Nanobody Substitutions at the Surface of a DUF4224 Domain-Containing Protein

A methionine, its flexible, nonpolar side chain flanked by aromatic and charged residues, marks a largely helical site on the target, a DUF4224 domain-containing protein from Alcaligenaceae. The binder is a nanobody, and both chains are numbered sequentially, without an antibody scheme. All structures and outcomes described here are computed predictions, not experimental measurements.

Target sequence: MPETSILLKRPELEELTGTKQPLRMAAWLERRHWVYEPPERRGEIPKVSRQHFEDRMSGKSTTPRRSGPRVDFFLTS

Starting binder sequence: QVQLQESGGGLVQPGGSLRLSCAASGFISKGGARGWFRQAPGKEREFVAASISLFGYTNYADSVKGRFTISTDNAKNTVYLQMNSLNSGDTAVYYCAARKLPEGPVRGAEDYDYWGQGTQVTVSS

Structure prediction before any mutation:
Amino acid sequence: MPETSILLKRPELEELTGTKQPLRMAAWLERRHWVYEPPERRGEIPKVSRQHFEDRMSGKSTTPRRSGPRVDFFLTS
Amino acid sequence: QVQLQESGGGLVQPGGSLRLSCAASGFISKGGARGWFRQAPGKEREFVAASISLFGYTNYADSVKGRFTISTDNAKNTVYLQMNSLNSGDTAVYYCAARKLPEGPVRGAEDYDYWGQGTQVTVSS
Repeated sequence: MPETSILLKRPELEELTGTKQPLRMAAWLERRHWVYEPPERRGEIPKVSRQHFEDRMSGKSTTPRRSGPRVDFFLTS
Repeated sequence: QVQLQESGGGLVQPGGSLRLSCAASGFISKGGARGWFRQAPGKEREFVAASISLFGYTNYADSVKGRFTISTDNAKNTVYLQMNSLNSGDTAVYYCAARKLPEGPVRGAEDYDYWGQGTQVTVSS
């Protein structure tokens, strides 16, 4: 089994969210109540822990309603 | 549409091993989930294992942890279940399942859209 990163990699987020654009990734994550950290710089992907991904897949996720920034409507432009 | 076909079932002695295969027709991306379930006579279908290969993610039922290993060959669109240290409690029809969408839990039968016909595994002395 290959070593896996603590954070989801860009291709993994692209597949998960269905988009290559970081702002749209963040909007997708926010809309579905994922725990993530927003990008600090332009072009950076949102930070989603691999553990959080695994918790969602196993049904063990705790999903605080406001754990991430609000990325609704304002992040799509 | 995705169609799934299991193979590799059979009769094996306690302590023995079998490897099940499930070939899919139709596209399932590396982000899709592949799962194995089993059903013994008179019991409900139960979760065995699941994999989402893109994410390096696997999930096992407690009863099979350490004995069974799920793996995928994406080039062949095939998922495998290596079953070691088999005992009589593993006797069941094993079903392959698949889901195209990368998000959502993987342990429930309701989490999967496509199912195989099943392959019989019988562990007997």

Initially, the binder's Ile52 and Tyr57 in CDR2 and Val106 in CDR3 gather around that methionine, target Met57, while CDR1 reaches target Glu15. Each round modifies the running best. Residues belong to the binder unless marked as the target's.

(1) Gly104Gln replaces a CDR3 glycine that grazes target Arg56 and Met57. Once it is made, the binder is predicted to grip more loosely than the starting design. No reliable bound arrangement emerges, perhaps because the loop needs glycine's flexibility or small size.

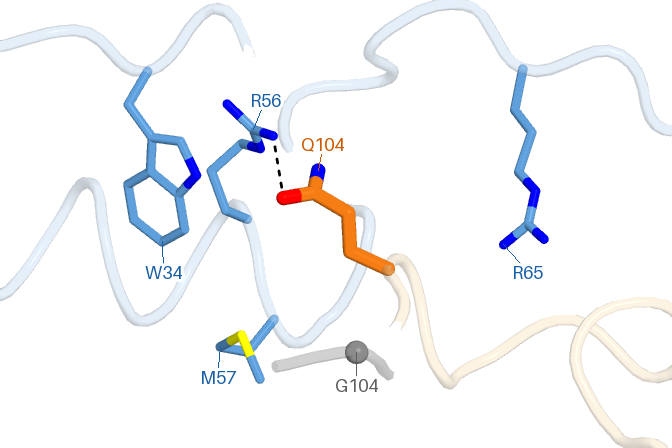
Gly104Gln near target Trp34, Arg56, Met57 and Arg65, with the old side chain gray, the new one orange and target residues blue. Here and below, any dashes link polar atoms that lie close in one sampled model; the description keeps to bonds found in a majority of the models.

(2) Val106Ile enlarges a CDR3 residue that rests against target Met57 and shares a backbone hydrogen bond with it. The substitution seems to diminish predicted affinity. The binder can no longer be placed with confidence; the extra carbon may crowd a close backbone pairing.

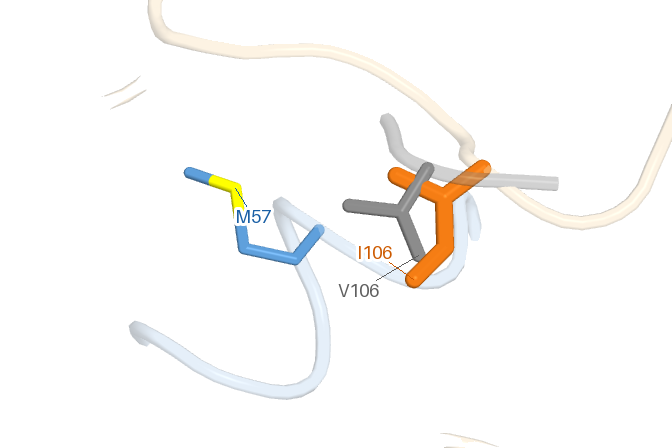
Val106Ile beside target Met57.

(3) Glu103Asp shortens a CDR3 side chain that lies against target Trp28 and Trp34, hydrogen-bonds to the latter, and forms salt bridges with target Arg32 and Arg56. In a word, the prediction is neutral. Aspartate keeps these interactions, except that the bridge to target Arg32 becomes simple packing, so charge probably matters more than length. The starting design remains the running best.

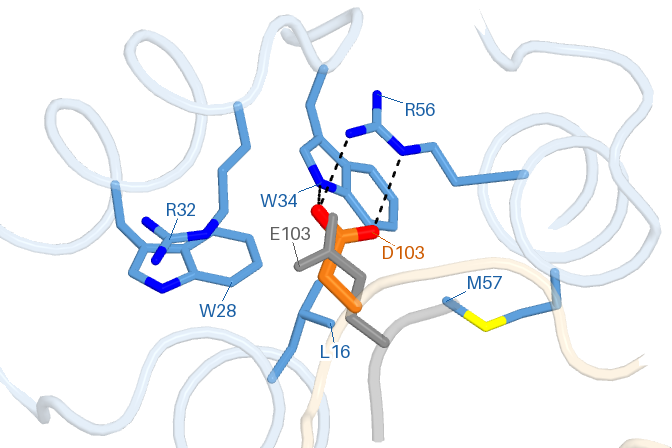
Glu103Asp among target Trp28, Arg32, Trp34 and Arg56.

(4) Leu54Asn + Pro105Glu alters a CDR2 leucine lying against target Glu12 and Glu15 and a CDR3 proline brushing target Arg56, Met57 and Gly59. Set against the running best, the variant's predicted binding is inferior. Its placement is uncertain, and either lost nonpolar contact or the added charge could be responsible.

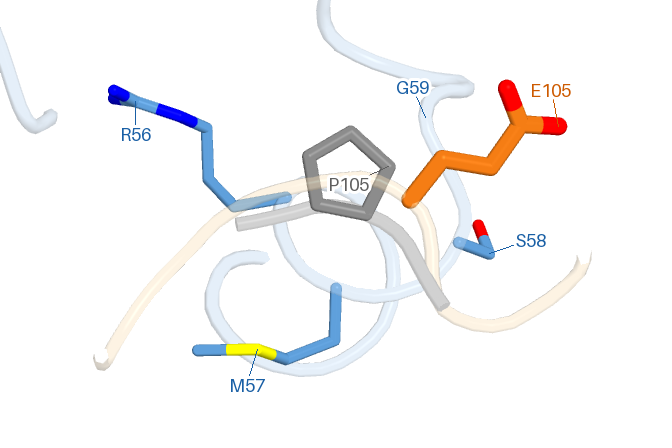
Pro105Glu near target Arg56, Met57, Ser58 and Gly59.

(5) Gly56Arg + Pro105Ser changes the same proline and a CDR2 glycine with no lasting target contact. Under this pair, predicted binding is better, and both are carried forward. The new arginine skims target Met1, Pro2 and Thr4. Ser105 forms a backbone hydrogen bond with target Arg56, although Glu103 loses its salt bridge to that residue. Serine has the backbone NH that proline lacks, which may help, but the two contributions cannot be separated.

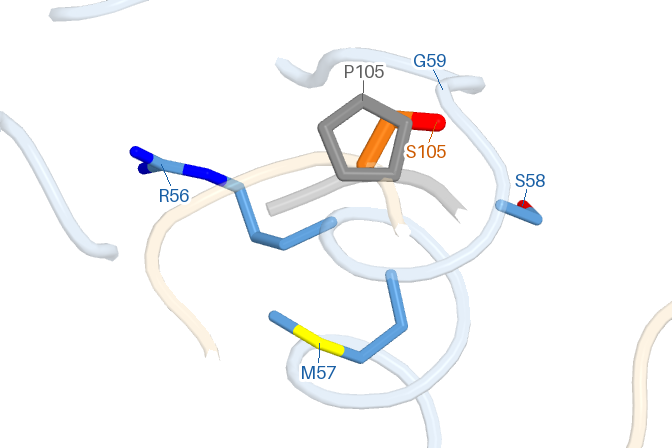
Pro105Ser near target Arg56, Met57, Ser58 and Gly59.

(6) Arg56Tyr + Leu101Asn + Pro102Ile replaces the newly added arginine, a CDR3 leucine without steady contact, and a proline resting on target Leu16. Computed binding is on par with the running best, which is retained. Tyr56 settles against the target's N-terminal residues, Ile102 touches target Glu15 and Leu16, and Asn101 stays unengaged. Glu103 regains its bridge to target Arg56. The added contacts do not explain the unchanged outcome.

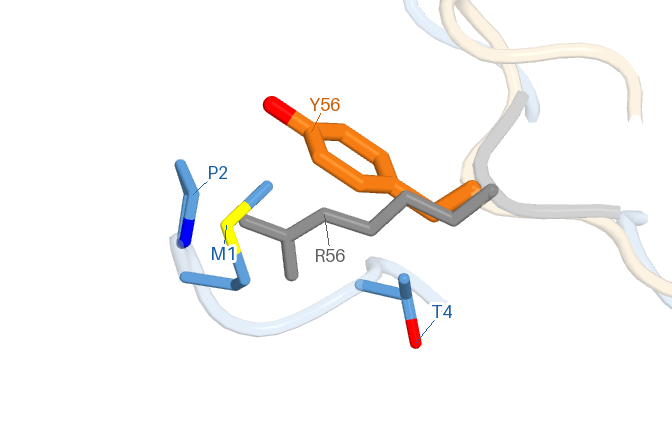
Arg56Tyr beside target Met1, Pro2 and Thr4.

(7) Ser29Arg replaces the CDR1 serine that hydrogen-bonds to target Glu15. With it, the binder is expected to grip more tightly, and it becomes the running best. Arg29 lies along that glutamate, forms a salt bridge with it and hydrogen-bonds to its backbone. The Gly31 backbone also bonds to it, and the bridge from Glu103 to target Arg56 returns. Arginine's reach and positive charge plausibly suit this acidic spot.

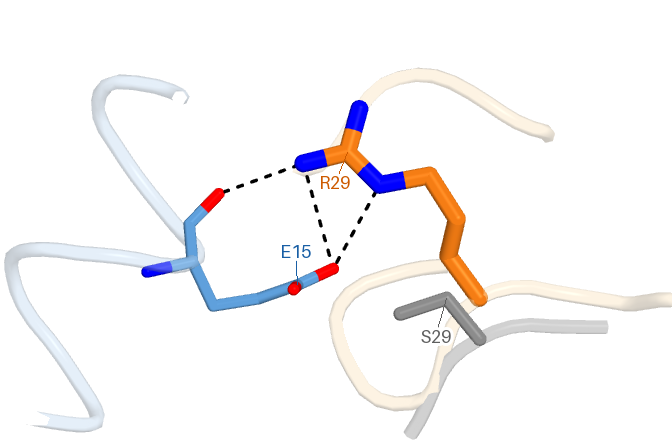
Ser29Arg beside target Glu15, with the old binder laid onto the new pose.

(8) Tyr57Ile + Gly104Asp changes the glycine from round 1 and a CDR2 tyrosine that covers target Phe53, Glu54 and Met57 and hydrogen-bonds to the backbone of target Ser58. The pair seems to diminish predicted affinity sharply, leaving no dependable model of the complex. Losing the flat ring may hurt, but replacing Gly104 was already unfavorable alone.

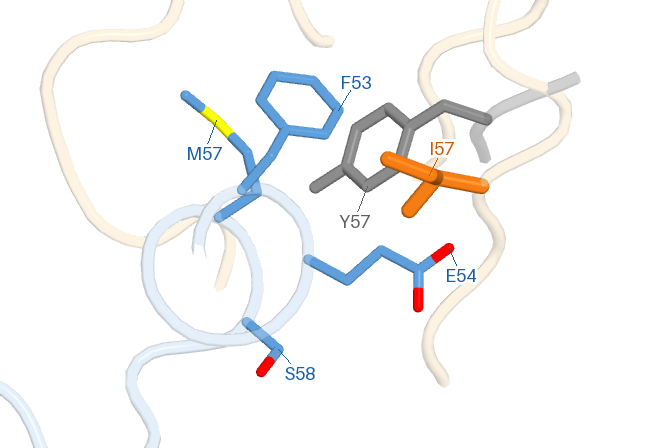
Tyr57Ile near target Phe53, Glu54, Met57 and Ser58.

(9) Phe55His + Pro102Tyr alters the CDR2 ring set against target Leu8, Glu12 and Phe53, and the proline on target Leu16. Summed up briefly, the prediction is far worse. No trustworthy pose results. Histidine may be too polar for this mostly nonpolar patch, or the tyrosine may be poorly accommodated.

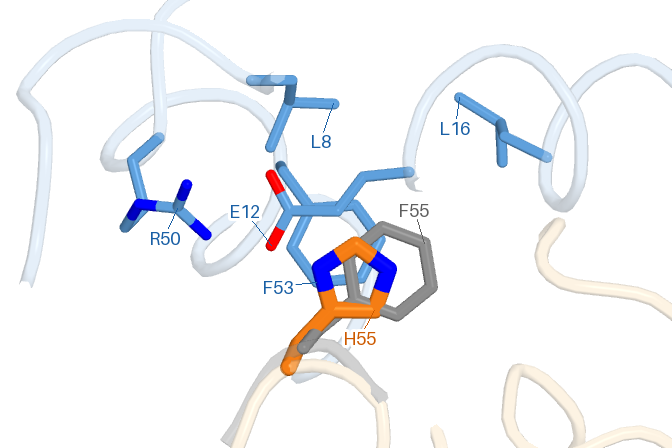
Phe55His among target Leu8, Glu12, Leu16, Arg50 and Phe53.

(10) Glu103Met removes the charge that pairs with target Arg32 and Arg56 beside the target's tryptophans. Compared with the running best, the variant's modelled binding is inferior. Methionine finds no stable contact, although Ser105 gains a hydrogen bond to the backbone of target Met57. Together with round 3, this suggests that the carboxylate holds the side chain in place.

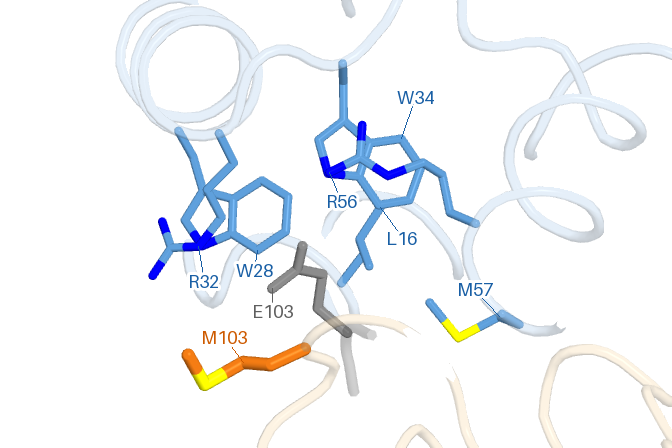
Glu103Met near target Trp28, Arg32, Trp34 and Arg56.

(11) Leu54Gly + Tyr57His removes the side chain resting on target Glu15 and shrinks the ring over target Phe53, Glu54 and Met57. Under these substitutions, predicted binding is much worse. The binder has no well-defined position, possibly because both take nonpolar surface from CDR2.

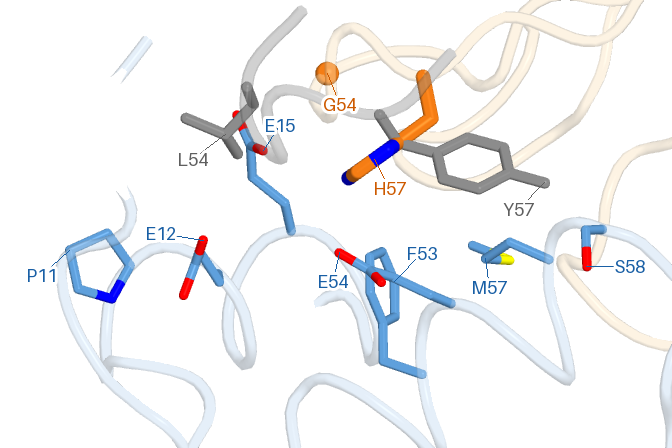
Leu54Gly + Tyr57His near target Glu12, Glu15, Phe53, Glu54 and Met57.

(12) Leu54Gly + Asn59Gln + Glu103Tyr changes that leucine, a CDR2 asparagine lightly touching target Met57 and Ser58, and the glutamate paired with the target's arginines. Predicted binding is far weaker than that of the running best, with no credible docked structure. Loss of the acid or of the leucine is a plausible cause, and the effect of Gln59 remains unknown.

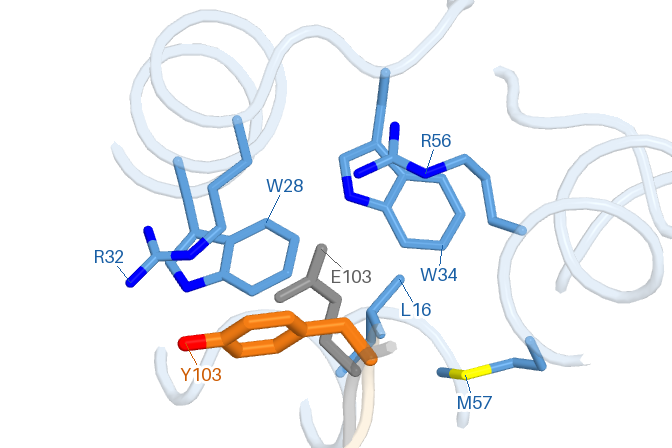
Glu103Tyr near target Trp28, Arg32, Trp34 and Arg56.

(13) Arg56Val shortens a binder side chain that now only brushes target Pro2. Once it is made, the binder is predicted to grip more loosely. Valine makes no persistent contact. So faint a lost interaction hardly explains the result, though a branched residue might also constrain the loop.

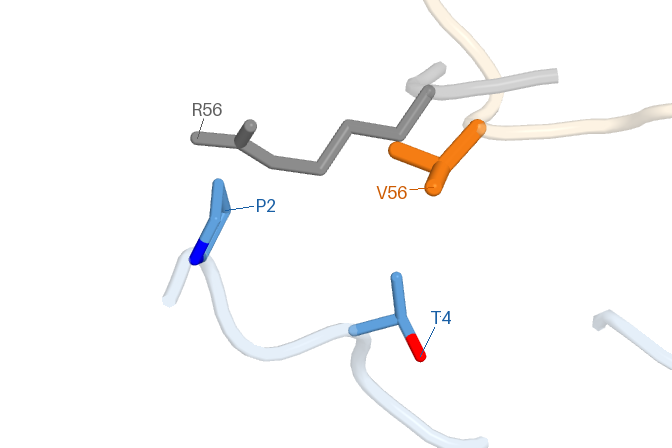
Arg56Val near target Pro2 and Thr4.

(14) Gly32Asn + Tyr57Phe changes a CDR1 glycine without steady contact and removes the hydroxyl from the tyrosine bonded to target Ser58. The pair seems to enhance predicted affinity and is carried forward. Phe57 lies on target Glu54 and Met57, giving up that bond and the contact with target Phe53. Asn59 now hydrogen-bonds to target Ser58, Gly31 loses its bond to target Glu15, and Asn32 remains unengaged. The hydroxyl appears dispensable, but the source of the gain is unclear.

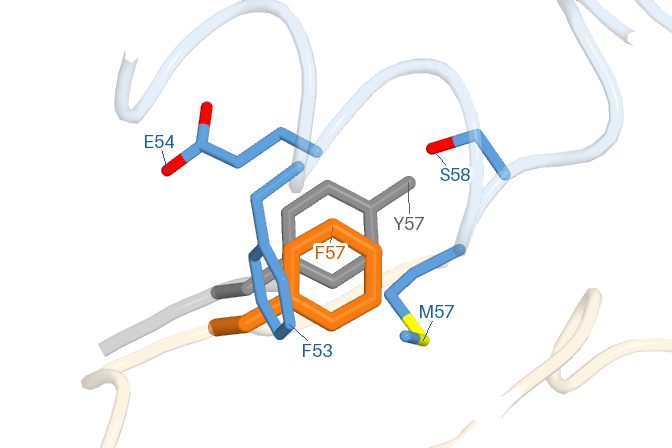
Tyr57Phe near target Phe53, Glu54, Met57 and Ser58.

(15) Ser53Pro + Leu101Thr + Pro102Phe replaces two residues lacking steady contact, in CDR2 and CDR3, and the proline on target Leu16. In a word, the prediction is better, and all three are kept. Phe102 spans target Glu15, Leu16, Phe53 and Met57, while Pro53 and Thr101 remain unengaged. Ile52 gains contact with target Phe53, Ser105 bonds to the backbone of target Met57, and Glu103 leaves target Trp28. The ring may fill a nonpolar hollow, though its partners could help by shaping the loops. The similar tyrosine in round 9 may therefore have suffered from its hydroxyl or from the accompanying Phe55His.

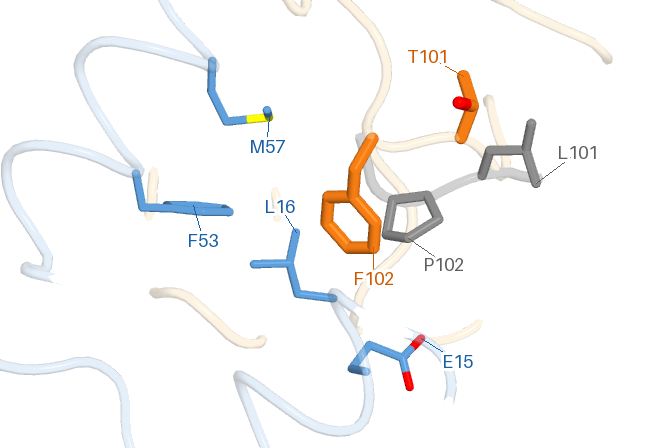
Leu101Thr + Pro102Phe near target Glu15, Leu16, Phe53 and Met57.

(16) Ile52Leu + Phe55Gln + Gly104Pro alters the isoleucine on target Phe53 and Met57, the ring on target Leu8, Glu12 and Phe53, and the glycine grazing target Arg56, Met57 and Arg65. Set against the running best, predicted binding is far inferior, and no convincing complex forms. Losing the ring and stiffening CDR3 are both plausible causes.

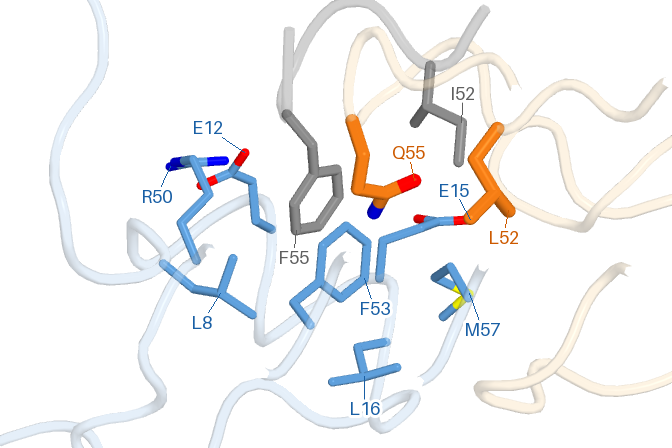
Ile52Leu + Phe55Gln near target Leu8, Glu12, Phe53 and Met57.

The overall best is the design from round 15, carrying Ser29Arg + Gly32Asn + Ser53Pro + Gly56Arg + Tyr57Phe + Leu101Thr + Pro102Phe + Pro105Ser. Its interface is confidently modelled, and it is predicted to bind far better than the starting design.

Final binder sequence: QVQLQESGGGLVQPGGSLRLSCAASGFIRKGNARGWFRQAPGKEREFVAASIPLFRFTNYADSVKGRFTISTDNAKNTVYLQMNSLNSGDTAVYYCAARKTFEGSVRGAEDYDYWGQGTQVTVSS

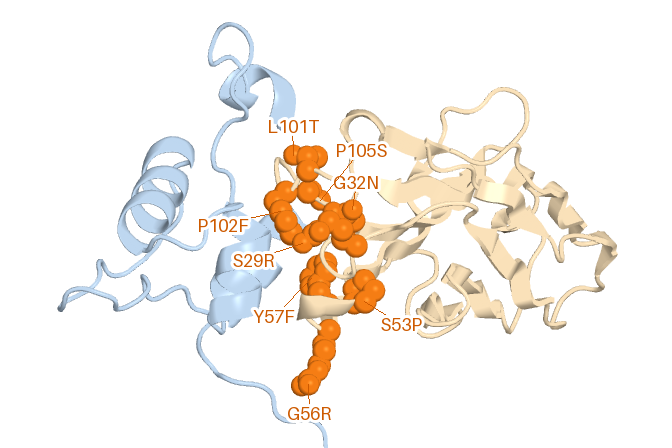
The final complex, with the target pale blue, the binder pale orange and side chains that differ from the start as orange spheres.

The predictions favor a nonpolar center with complementary charges at its edges. Ile52, Leu54, Val106 and phenylalanines at binder positions 55, 57 and 102 cover the surface around target Leu8, Leu16, Phe53 and Met57 and the adjoining glutamates. Arginine at position 29 suits target Glu15, and an acid at position 103 suits the target's Arg32 and Arg56 region. Asn59, Ser105, Val106 and Arg107 add hydrogen bonds to target Met57 and Ser58, mostly to their backbone.

Single substitutions argue against glutamine at binder position 104, isoleucine at 106, methionine at 103 and valine at 56. Combined substitutions suggest, less firmly, keeping Gly104 and avoiding small or polar residues at 54 and the loss of a large, hydrophobic ring at 55 or 57.